# Nanobody edits at a helical site on precorrin-2 dehydrogenase

A serine near the end of a short helix, surrounded by side chains of the starting nanobody, marks this site on precorrin-2 dehydrogenase from Absicoccus porci. Nothing here is measured: structures and outcomes alike are computed predictions.

Target sequence: MSYFSLMIDLDQKQVLIIGGQKTALRKAHQLKQFGADIHIISETICDQLRSYPYEIRSVKPSDICSRYDLIIAATNQREVNAWIAQMCKQERILVNVVDDPALCTFIFPAILKQDDVIVGIS

Starting binder sequence: QVQLVESGGGLVQAGASLRLSCAASGSILSDRTATMGWYRQAPGKQRELVAAINAADDYANYADSVKGRFTISRDRAKNMVYLQMNSLKPEDTAVYYCNFFRLIGDDDEESWGQGTQVTVSS

In silico complex, binder last:
Amino acid sequence: MSYFSLMIDLDQKQVLIIGGQKTALRKAHQLKQFGADIHIISETICDQLRSYPYEIRSVKPSDICSRYDLIIAATNQREVNAWIAQMCKQERILVNVVDDPALCTFIFPAILKQDDVIVGIS
Amino acid sequence: QVQLVESGGGLVQAGASLRLSCAASGSILSDRTATMGWYRQAPGKQRELVAAINAADDYANYADSVKGRFTISRDRAKNMVYLQMNSLKPEDTAVYYCNFFRLIGDDDEESWGQGTQVTVSS
Repeated sequence: MSYFSLMIDLDQKQVLIIGGQKTALRKAHQLKQFGADIHIISETICDQLRSYPYEIRSVKPSDICSRYDLIIAATNQREVNAWIAQMCKQERILVNVVDDPALCTFIFPAILKQDDVIVGIS
Repeated sequence: QVQLVESGGGLVQAGASLRLSCAASGSILSDRTATMGWYRQAPGKQRELVAAINAADDYANYADSVKGRFTISRDRAKNMVYLQMNSLKPEDTAVYYCNFFRLIGDDDEESWGQGTQVTVSS
């Protein structure tokens, strides 16, 4: 693998999170702090995710489209996550698959933010 | 730890309005990872989410049964969360609870108020 560290301006970037439990919630909150526009699709969602735009349903192929800058696959079904990652690679969309680094095309560092200084640690 | 105190409940006739208030004690840890909400529990039923609001941008969502009638809002300066309840129905009769939730690293913090009774007579 050949990861390179980049700082991305997330303000108003469109992020799809597929998943509805605490892992999805953590990603949603993390990205929202940097101004991302979060949309949630999942068959079930925890109550705390109801403070985001969401749809309660299964993900479908048309959801994996270039209107999203980033996609997070955070379901508890490895086959679904793998399928999402495959579609993202075909559509040239950056994807993070929670708990499956082999399927990711970007990863989350630990973030330290104080005032205007942002430090990522991986 | 955030302490929450609800007020504004009471006995009203169907069709009336009430405004519930939730006062947060101490300093609110007003980061963008917080979700605030109102839940209700009718006798013999499970507690259900009524409305949620995202601390980052005040995005709000509602249970289908109250959509269009209830409005959640907050006043950051006064550390208050409100639930405006219009066109009340007998099925809105419940104890209403204010809830605060946020993520702290790998943990979470959740606080509940003691509740305020709303009774809607036909």

Numbering is sequential along each chain and follows no antibody scheme. The serine, target Ser51, lies between the Asp47 and Gln48 turn of its helix and Tyr52, Pro53 and Tyr54. A second target helix presents Lys22, Leu25, Arg26, His29, Gln30, Lys32 and Gln33. Every edit is made to the binder, on the current lead, which is initially the starting design.

## The CDR2 edge and CDR3

Changing tyrosine 59 to arginine and asparagine 61 to tryptophan yields a binder predicted to be equivalent to the current lead. Binder Arg59 lies against target Ser51, Tyr52 and Pro53, as the tyrosine does. Binder Trp61 gives up hydrogen bonds to the target backbone at Arg50 and Tyr52, but rests on Arg50 and hydrogen-bonds to Tyr54. Elsewhere, CDR3 gains a hydrogen bond and binder Thr35 loses one. The exchanges appear to cancel, and neither edit is kept.

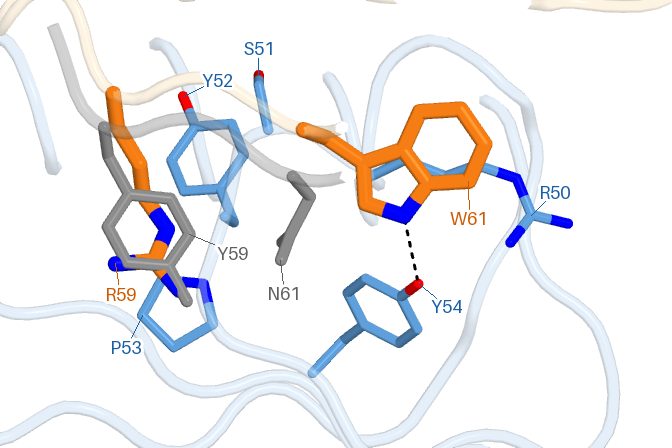
Tyrosine 59 to arginine and asparagine 61 to tryptophan beside target Arg50 to Tyr54, with old side chains gray, new ones orange and target residues blue. The close-ups each come from a single predicted structure, whose polar contacts are dashed; the text goes by what most predictions agree on, which may be fewer bonds.

By the model's reckoning, the variant with phenylalanine 101 to glycine and leucine 103 to arginine binds far more weakly than the current lead. It has no reliable placement. Both original side chains cover target Leu25; glycine removes a ring, and arginine brings positive charge toward target Arg26, either of which could be costly.

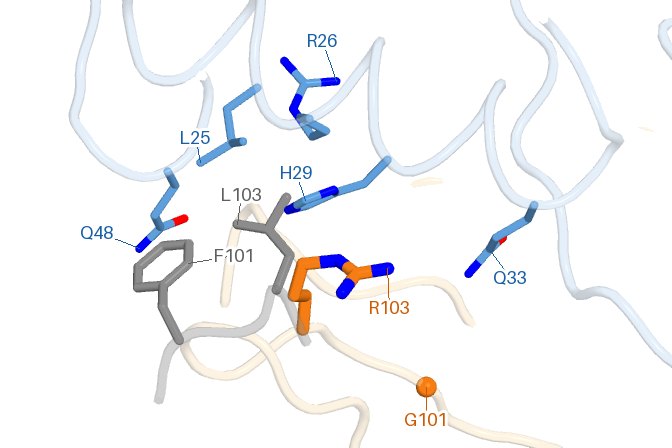
Phenylalanine 101 to glycine and leucine 103 to arginine near target Leu25, Arg26, His29 and Gln48.

## Around target Ser51

For threonine 35 to arginine, tyrosine 59 to valine and glutamate 110 to threonine, the predicted verdict is a large loss. The model cannot settle on a complex. Binder Thr35 normally hydrogen-bonds to target Ser51, where arginine may be too long, and valine has less reach than Tyr59 toward target Pro53. Binder Glu110 only grazes target Gln48 in the current lead.

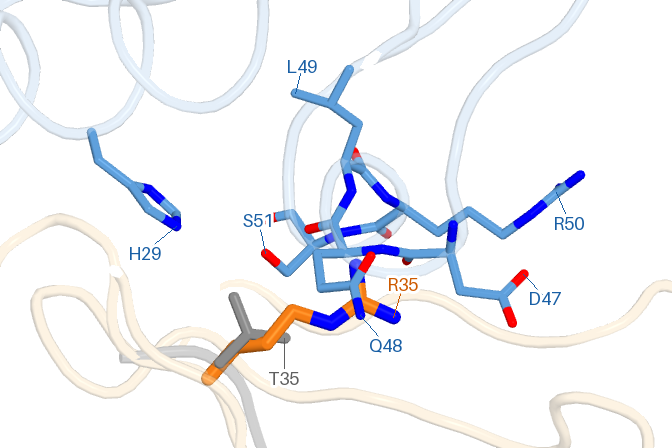
Threonine 35 to arginine, laid onto the earlier design's pose, near target His29, Gln48 and Ser51.

The binder bearing threonine 35 to phenylalanine, isoleucine 53 to leucine and asparagine 54 to tyrosine is predicted to fall far short of the current lead. Its position is uncertain. Binder Ile53 hardly meets the target, but Asn54 hydrogen-bonds to both the backbone and side chain of target Ser51. Rings replacing both small polar partners of that serine may crowd it.

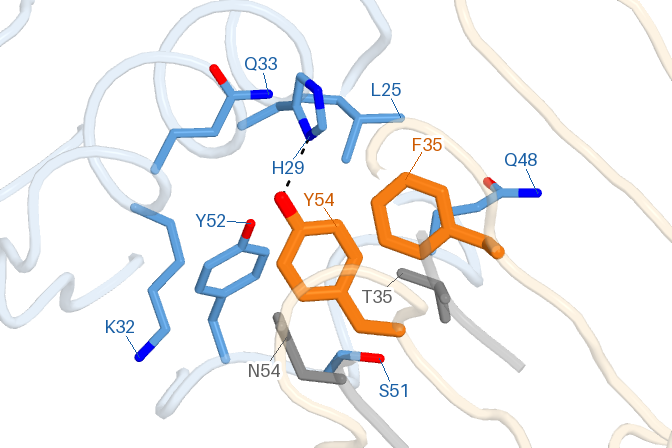
Asparagine 54 to tyrosine and threonine 35 to phenylalanine near target His29, Gln48, Ser51 and Tyr52.

With threonine 35 to isoleucine and phenylalanine 101 to tyrosine, the modelled complex seems more tightly bound. Binder Ile35 trades the hydrogen bond to target Ser51 for packing against His29, Gln48 and Ser51, while binder Tyr101 keeps the contacts with target Leu25 and Gln48. A branched hydrocarbon plausibly fills the space between the helices better, although neither edit is tested alone. Both enter the current lead.

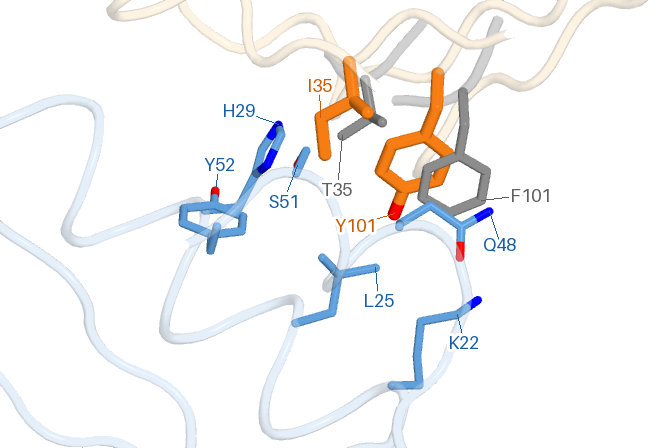
Threonine 35 to isoleucine and phenylalanine 101 to tyrosine near target Leu25, His29, Gln48 and Ser51.

## CDR1 and the flanks of the site

Applying threonine 33 to alanine and glutamate 110 to arginine yields a much looser predicted binder. Binder Ala33 retains the backbone hydrogen bond to target His29 but no longer leans on Gln33. Binder Glu110 hydrogen-bonds to target Gln48 in the current lead, whereas arginine scarcely reaches it. Binder Ala52 also slips off target Ser51.

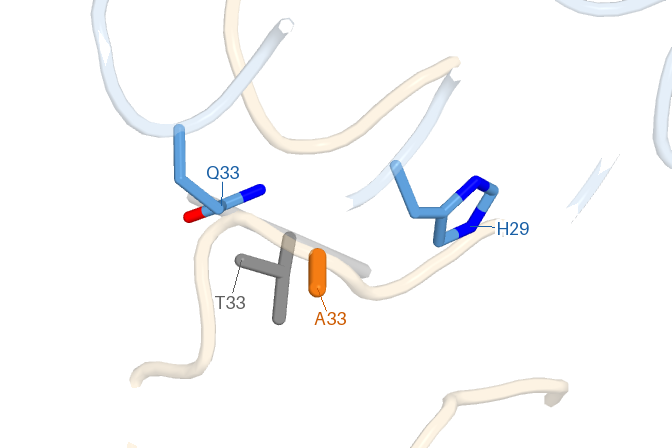
Threonine 33 to alanine beside target His29 and Gln33.

The model rates the variant with isoleucine 35 to glutamate and aspartate 57 to proline a far weaker binder than the current lead. No dependable pose emerges. Glutamate would put charge where isoleucine nestles among target His29, Gln48 and Ser51, and proline cannot maintain the salt bridge from binder Asp57 to target Lys32.

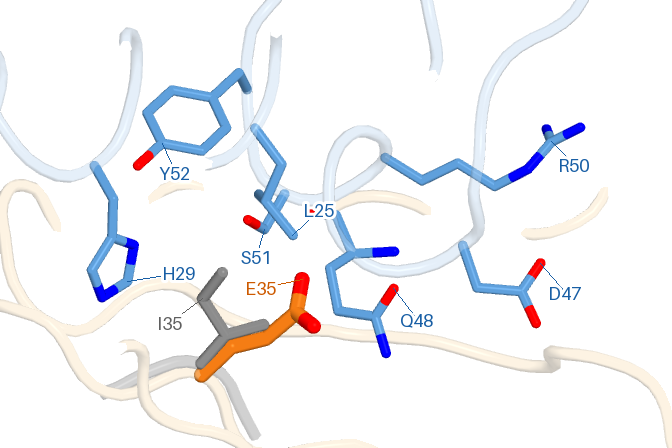
Isoleucine 35 to glutamate, laid onto the earlier design's pose, near target His29, Gln48 and Ser51.

Threonine 33 to asparagine with glutamate 110 to arginine registers as a large predicted loss. Binder Asn33 preserves the threonine's contacts with target His29 and Gln33, yet Arg110 again loses the hydrogen bond to target Gln48. This shared charge reversal is the likeliest cause in both variants, though it is never isolated.

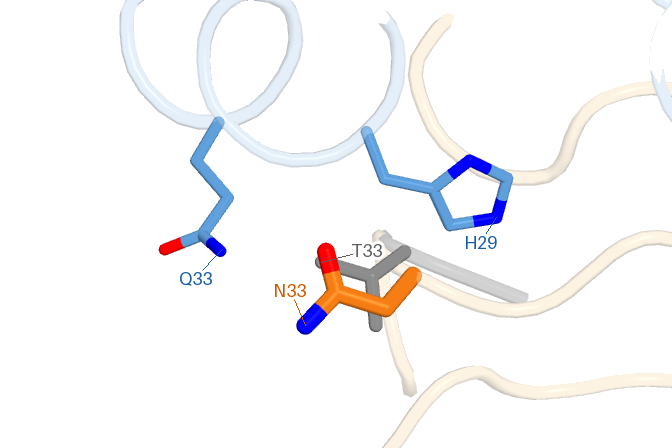
Threonine 33 to asparagine beside target His29 and Gln33.

## The central face, from target Leu25 to Pro53

A binder carrying alanine 52 to glutamate, asparagine 54 to glutamine and tyrosine 101 to methionine is predicted to underperform the current lead badly. It finds no trustworthy placement. Glutamate replaces a methyl group on target Ser51 with a negative charge near target Asp47. Glutamine may overshoot the hydrogen bonds to Ser51, and methionine offers no flat face to target Leu25.

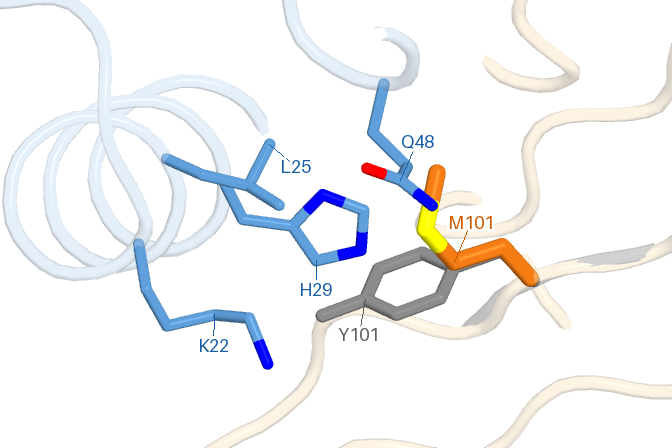
Tyrosine 101 to methionine, laid onto the earlier design's pose, near target Leu25, His29 and Gln48.

With tyrosine 59 to phenylalanine and tyrosine 101 to proline, the computed complex seems far more loosely bound. Its arrangement is unresolved. Phenylalanine keeps the ring that lies along target Ser51 to Pro53, so suspicion falls on proline, which removes the ring against target Leu25 and Gln48 and constrains the CDR3 backbone.

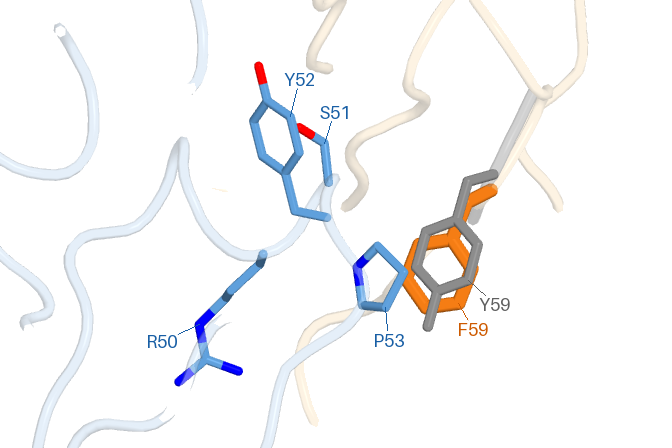
Tyrosine 59 to phenylalanine beside target Arg50, Ser51, Tyr52 and Pro53.

Introducing threonine 33 to aspartate and alanine 52 to leucine yields a tighter predicted binder. Binder Leu52 extends the alanine's contact with target Ser51 to Gln48 and Arg50. Binder Asp33 loses the backbone hydrogen bond to target His29 and only brushes His29 and Gln33. The added nonpolar surface is the more visible explanation, but credit cannot be separated. Both edits are carried forward.

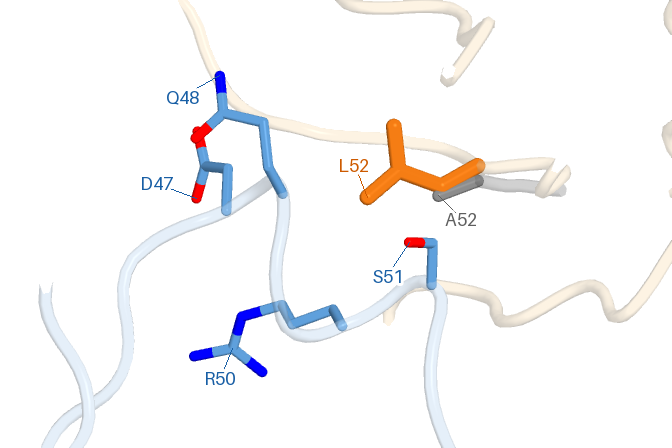
Alanine 52 to leucine beside target Asp47, Gln48, Arg50 and Ser51.

In the model's estimate, the variant with asparagine 54 to serine and glycine 105 to glutamine is a much weaker binder than the current lead. Binder Ser54, apparently too short, loses the hydrogen bonds to target Ser51, and binder Ile35 and Leu52 also lose their hold on it. New hydrogen bonds, from the binder's Gln105 backbone to target Arg26 and from binder Asp33 to target His29, do not compensate.

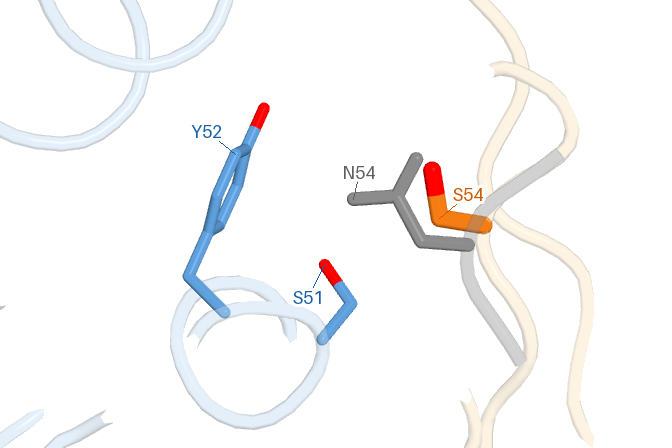
Asparagine 54 to serine beside target Ser51 and Tyr52.

## Along the Lys22 helix and its neighbor

For aspartate 33 to asparagine, aspartate 57 to glycine and tyrosine 101 to histidine, the computed result is a heavy loss. The binder cannot be placed with confidence. Binder Asp33 contributes little contact in the current lead, but glycine removes the salt bridge to target Lys32, and histidine offers target Leu25 a smaller, more polar ring.

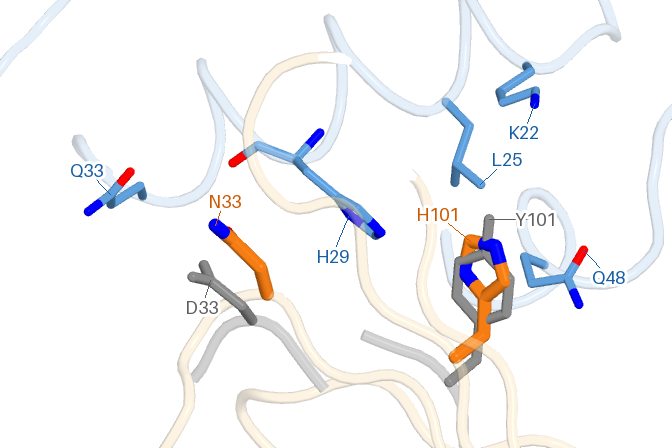
Tyrosine 101 to histidine and aspartate 33 to asparagine near target Leu25, His29, Gln33 and Gln48.

The binder with arginine 32 to alanine and leucine 52 to tyrosine is expected to perform far below the current lead. No clear binding mode appears. Binder Arg32 only skims target Gln33, which points toward position 52: tyrosine may be too bulky for the space leucine fills against target Gln48, Arg50 and Ser51.

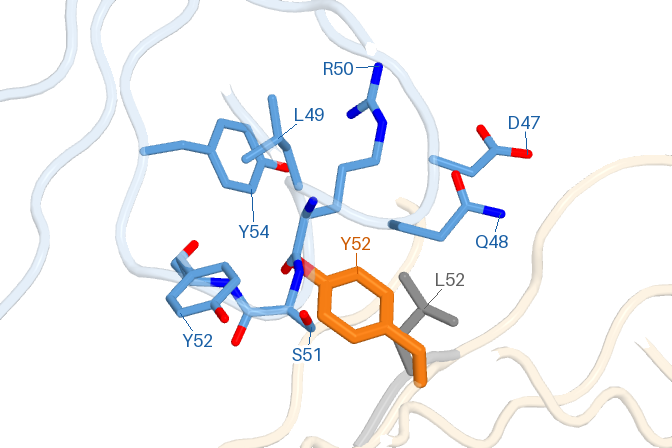
Leucine 52 to tyrosine, laid onto the earlier design's pose, near target Asp47, Gln48, Arg50 and Ser51.

With arginine 32 to lysine, alanine 34 to glycine and leucine 103 to tyrosine, the predicted complex seems more tightly bound. Binder Tyr103 leaves target Leu25, keeps Arg26 and His29, reaches Gln30 and adds a backbone hydrogen bond to His29. Binder Lys32 gains a backbone hydrogen bond to target Gln33, and Gly34 sits at the fringe of His29, perhaps letting CDR1 settle. Binder Asp33 and Asn61 gain hydrogen bonds to target His29 and Tyr54, respectively, while binder Asp106 loses its bond to target Arg26 and Asp108 its salt bridge to Lys22. The edits pass together into the current lead.

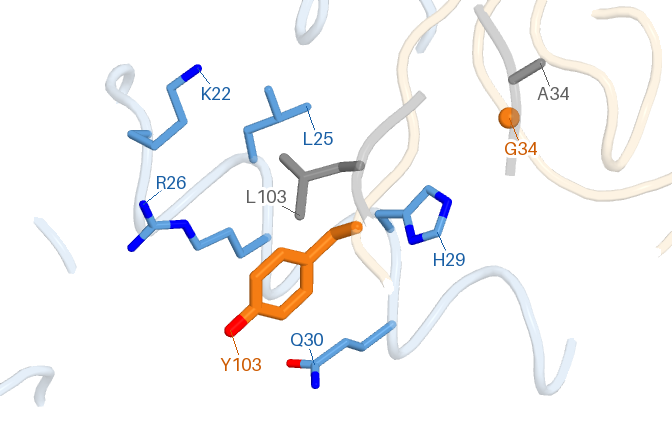
Leucine 103 to tyrosine and alanine 34 to glycine near target Leu25, Arg26, His29 and Gln30.

Changing isoleucine 35 to lysine and tyrosine 101 to aspartate yields a far looser predicted binder. Its pose is indeterminate. The original residues flank target Gln48, with Ile35 also on Ser51 and Tyr101 on Leu25, so the loss probably reflects charges placed where nonpolar surfaces meet.

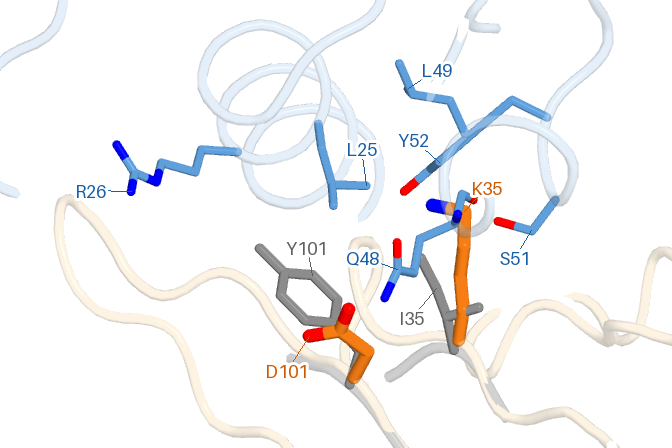
Isoleucine 35 to lysine and tyrosine 101 to aspartate, laid onto the earlier design's pose, near target Leu25, Gln48 and Ser51.

## What the target favors

The best design carries Lys32, Asp33, Gly34, Ile35, Leu52, Tyr101 and Tyr103. It is predicted to bind far better than the start, with a confidently modelled interface.

Final binder sequence: QVQLVESGGGLVQAGASLRLSCAASGSILSDKDGIMGWYRQAPGKQRELVALINAADDYANYADSVKGRFTISRDRAKNMVYLQMNSLKPEDTAVYYCNFYRYIGDDDEESWGQGTQVTVSS

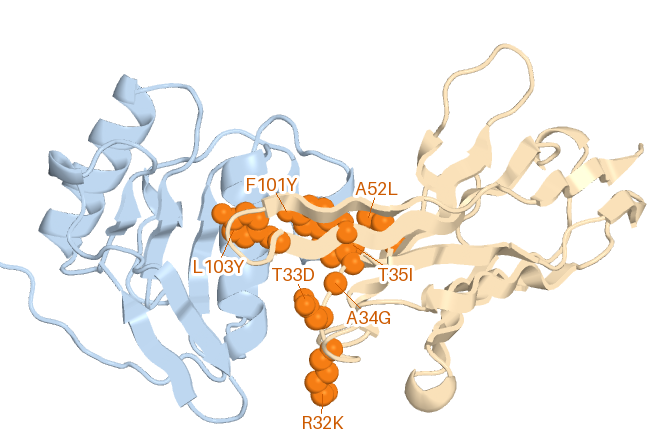
The whole final complex, with the target pale blue, the binder pale orange and side chains that differ from the start as orange spheres.

Because edits always come in groups, preferences at individual positions are inferences. Around target Gln48 and Ser51, the predictions favor medium aliphatic side chains at binder positions 35 and 52, with Asn54 supplying hydrogen bonds. They favor tyrosine or phenylalanine at binder position 101 over target Leu25, and tyrosine at 103 along target Arg26, His29 and Gln30.

At the rim, they favor keeping binder Asp57 against target Lys32, Glu110 against Gln48 and framework Tyr39, which is never varied, against Asp47. Binder positions 59 and 61 appear more tolerant. The predictions argue against charges or large rings at 35 and 52, replacing Asn54, losing the six-membered ring at 101, and removing the acids at 57 and 110.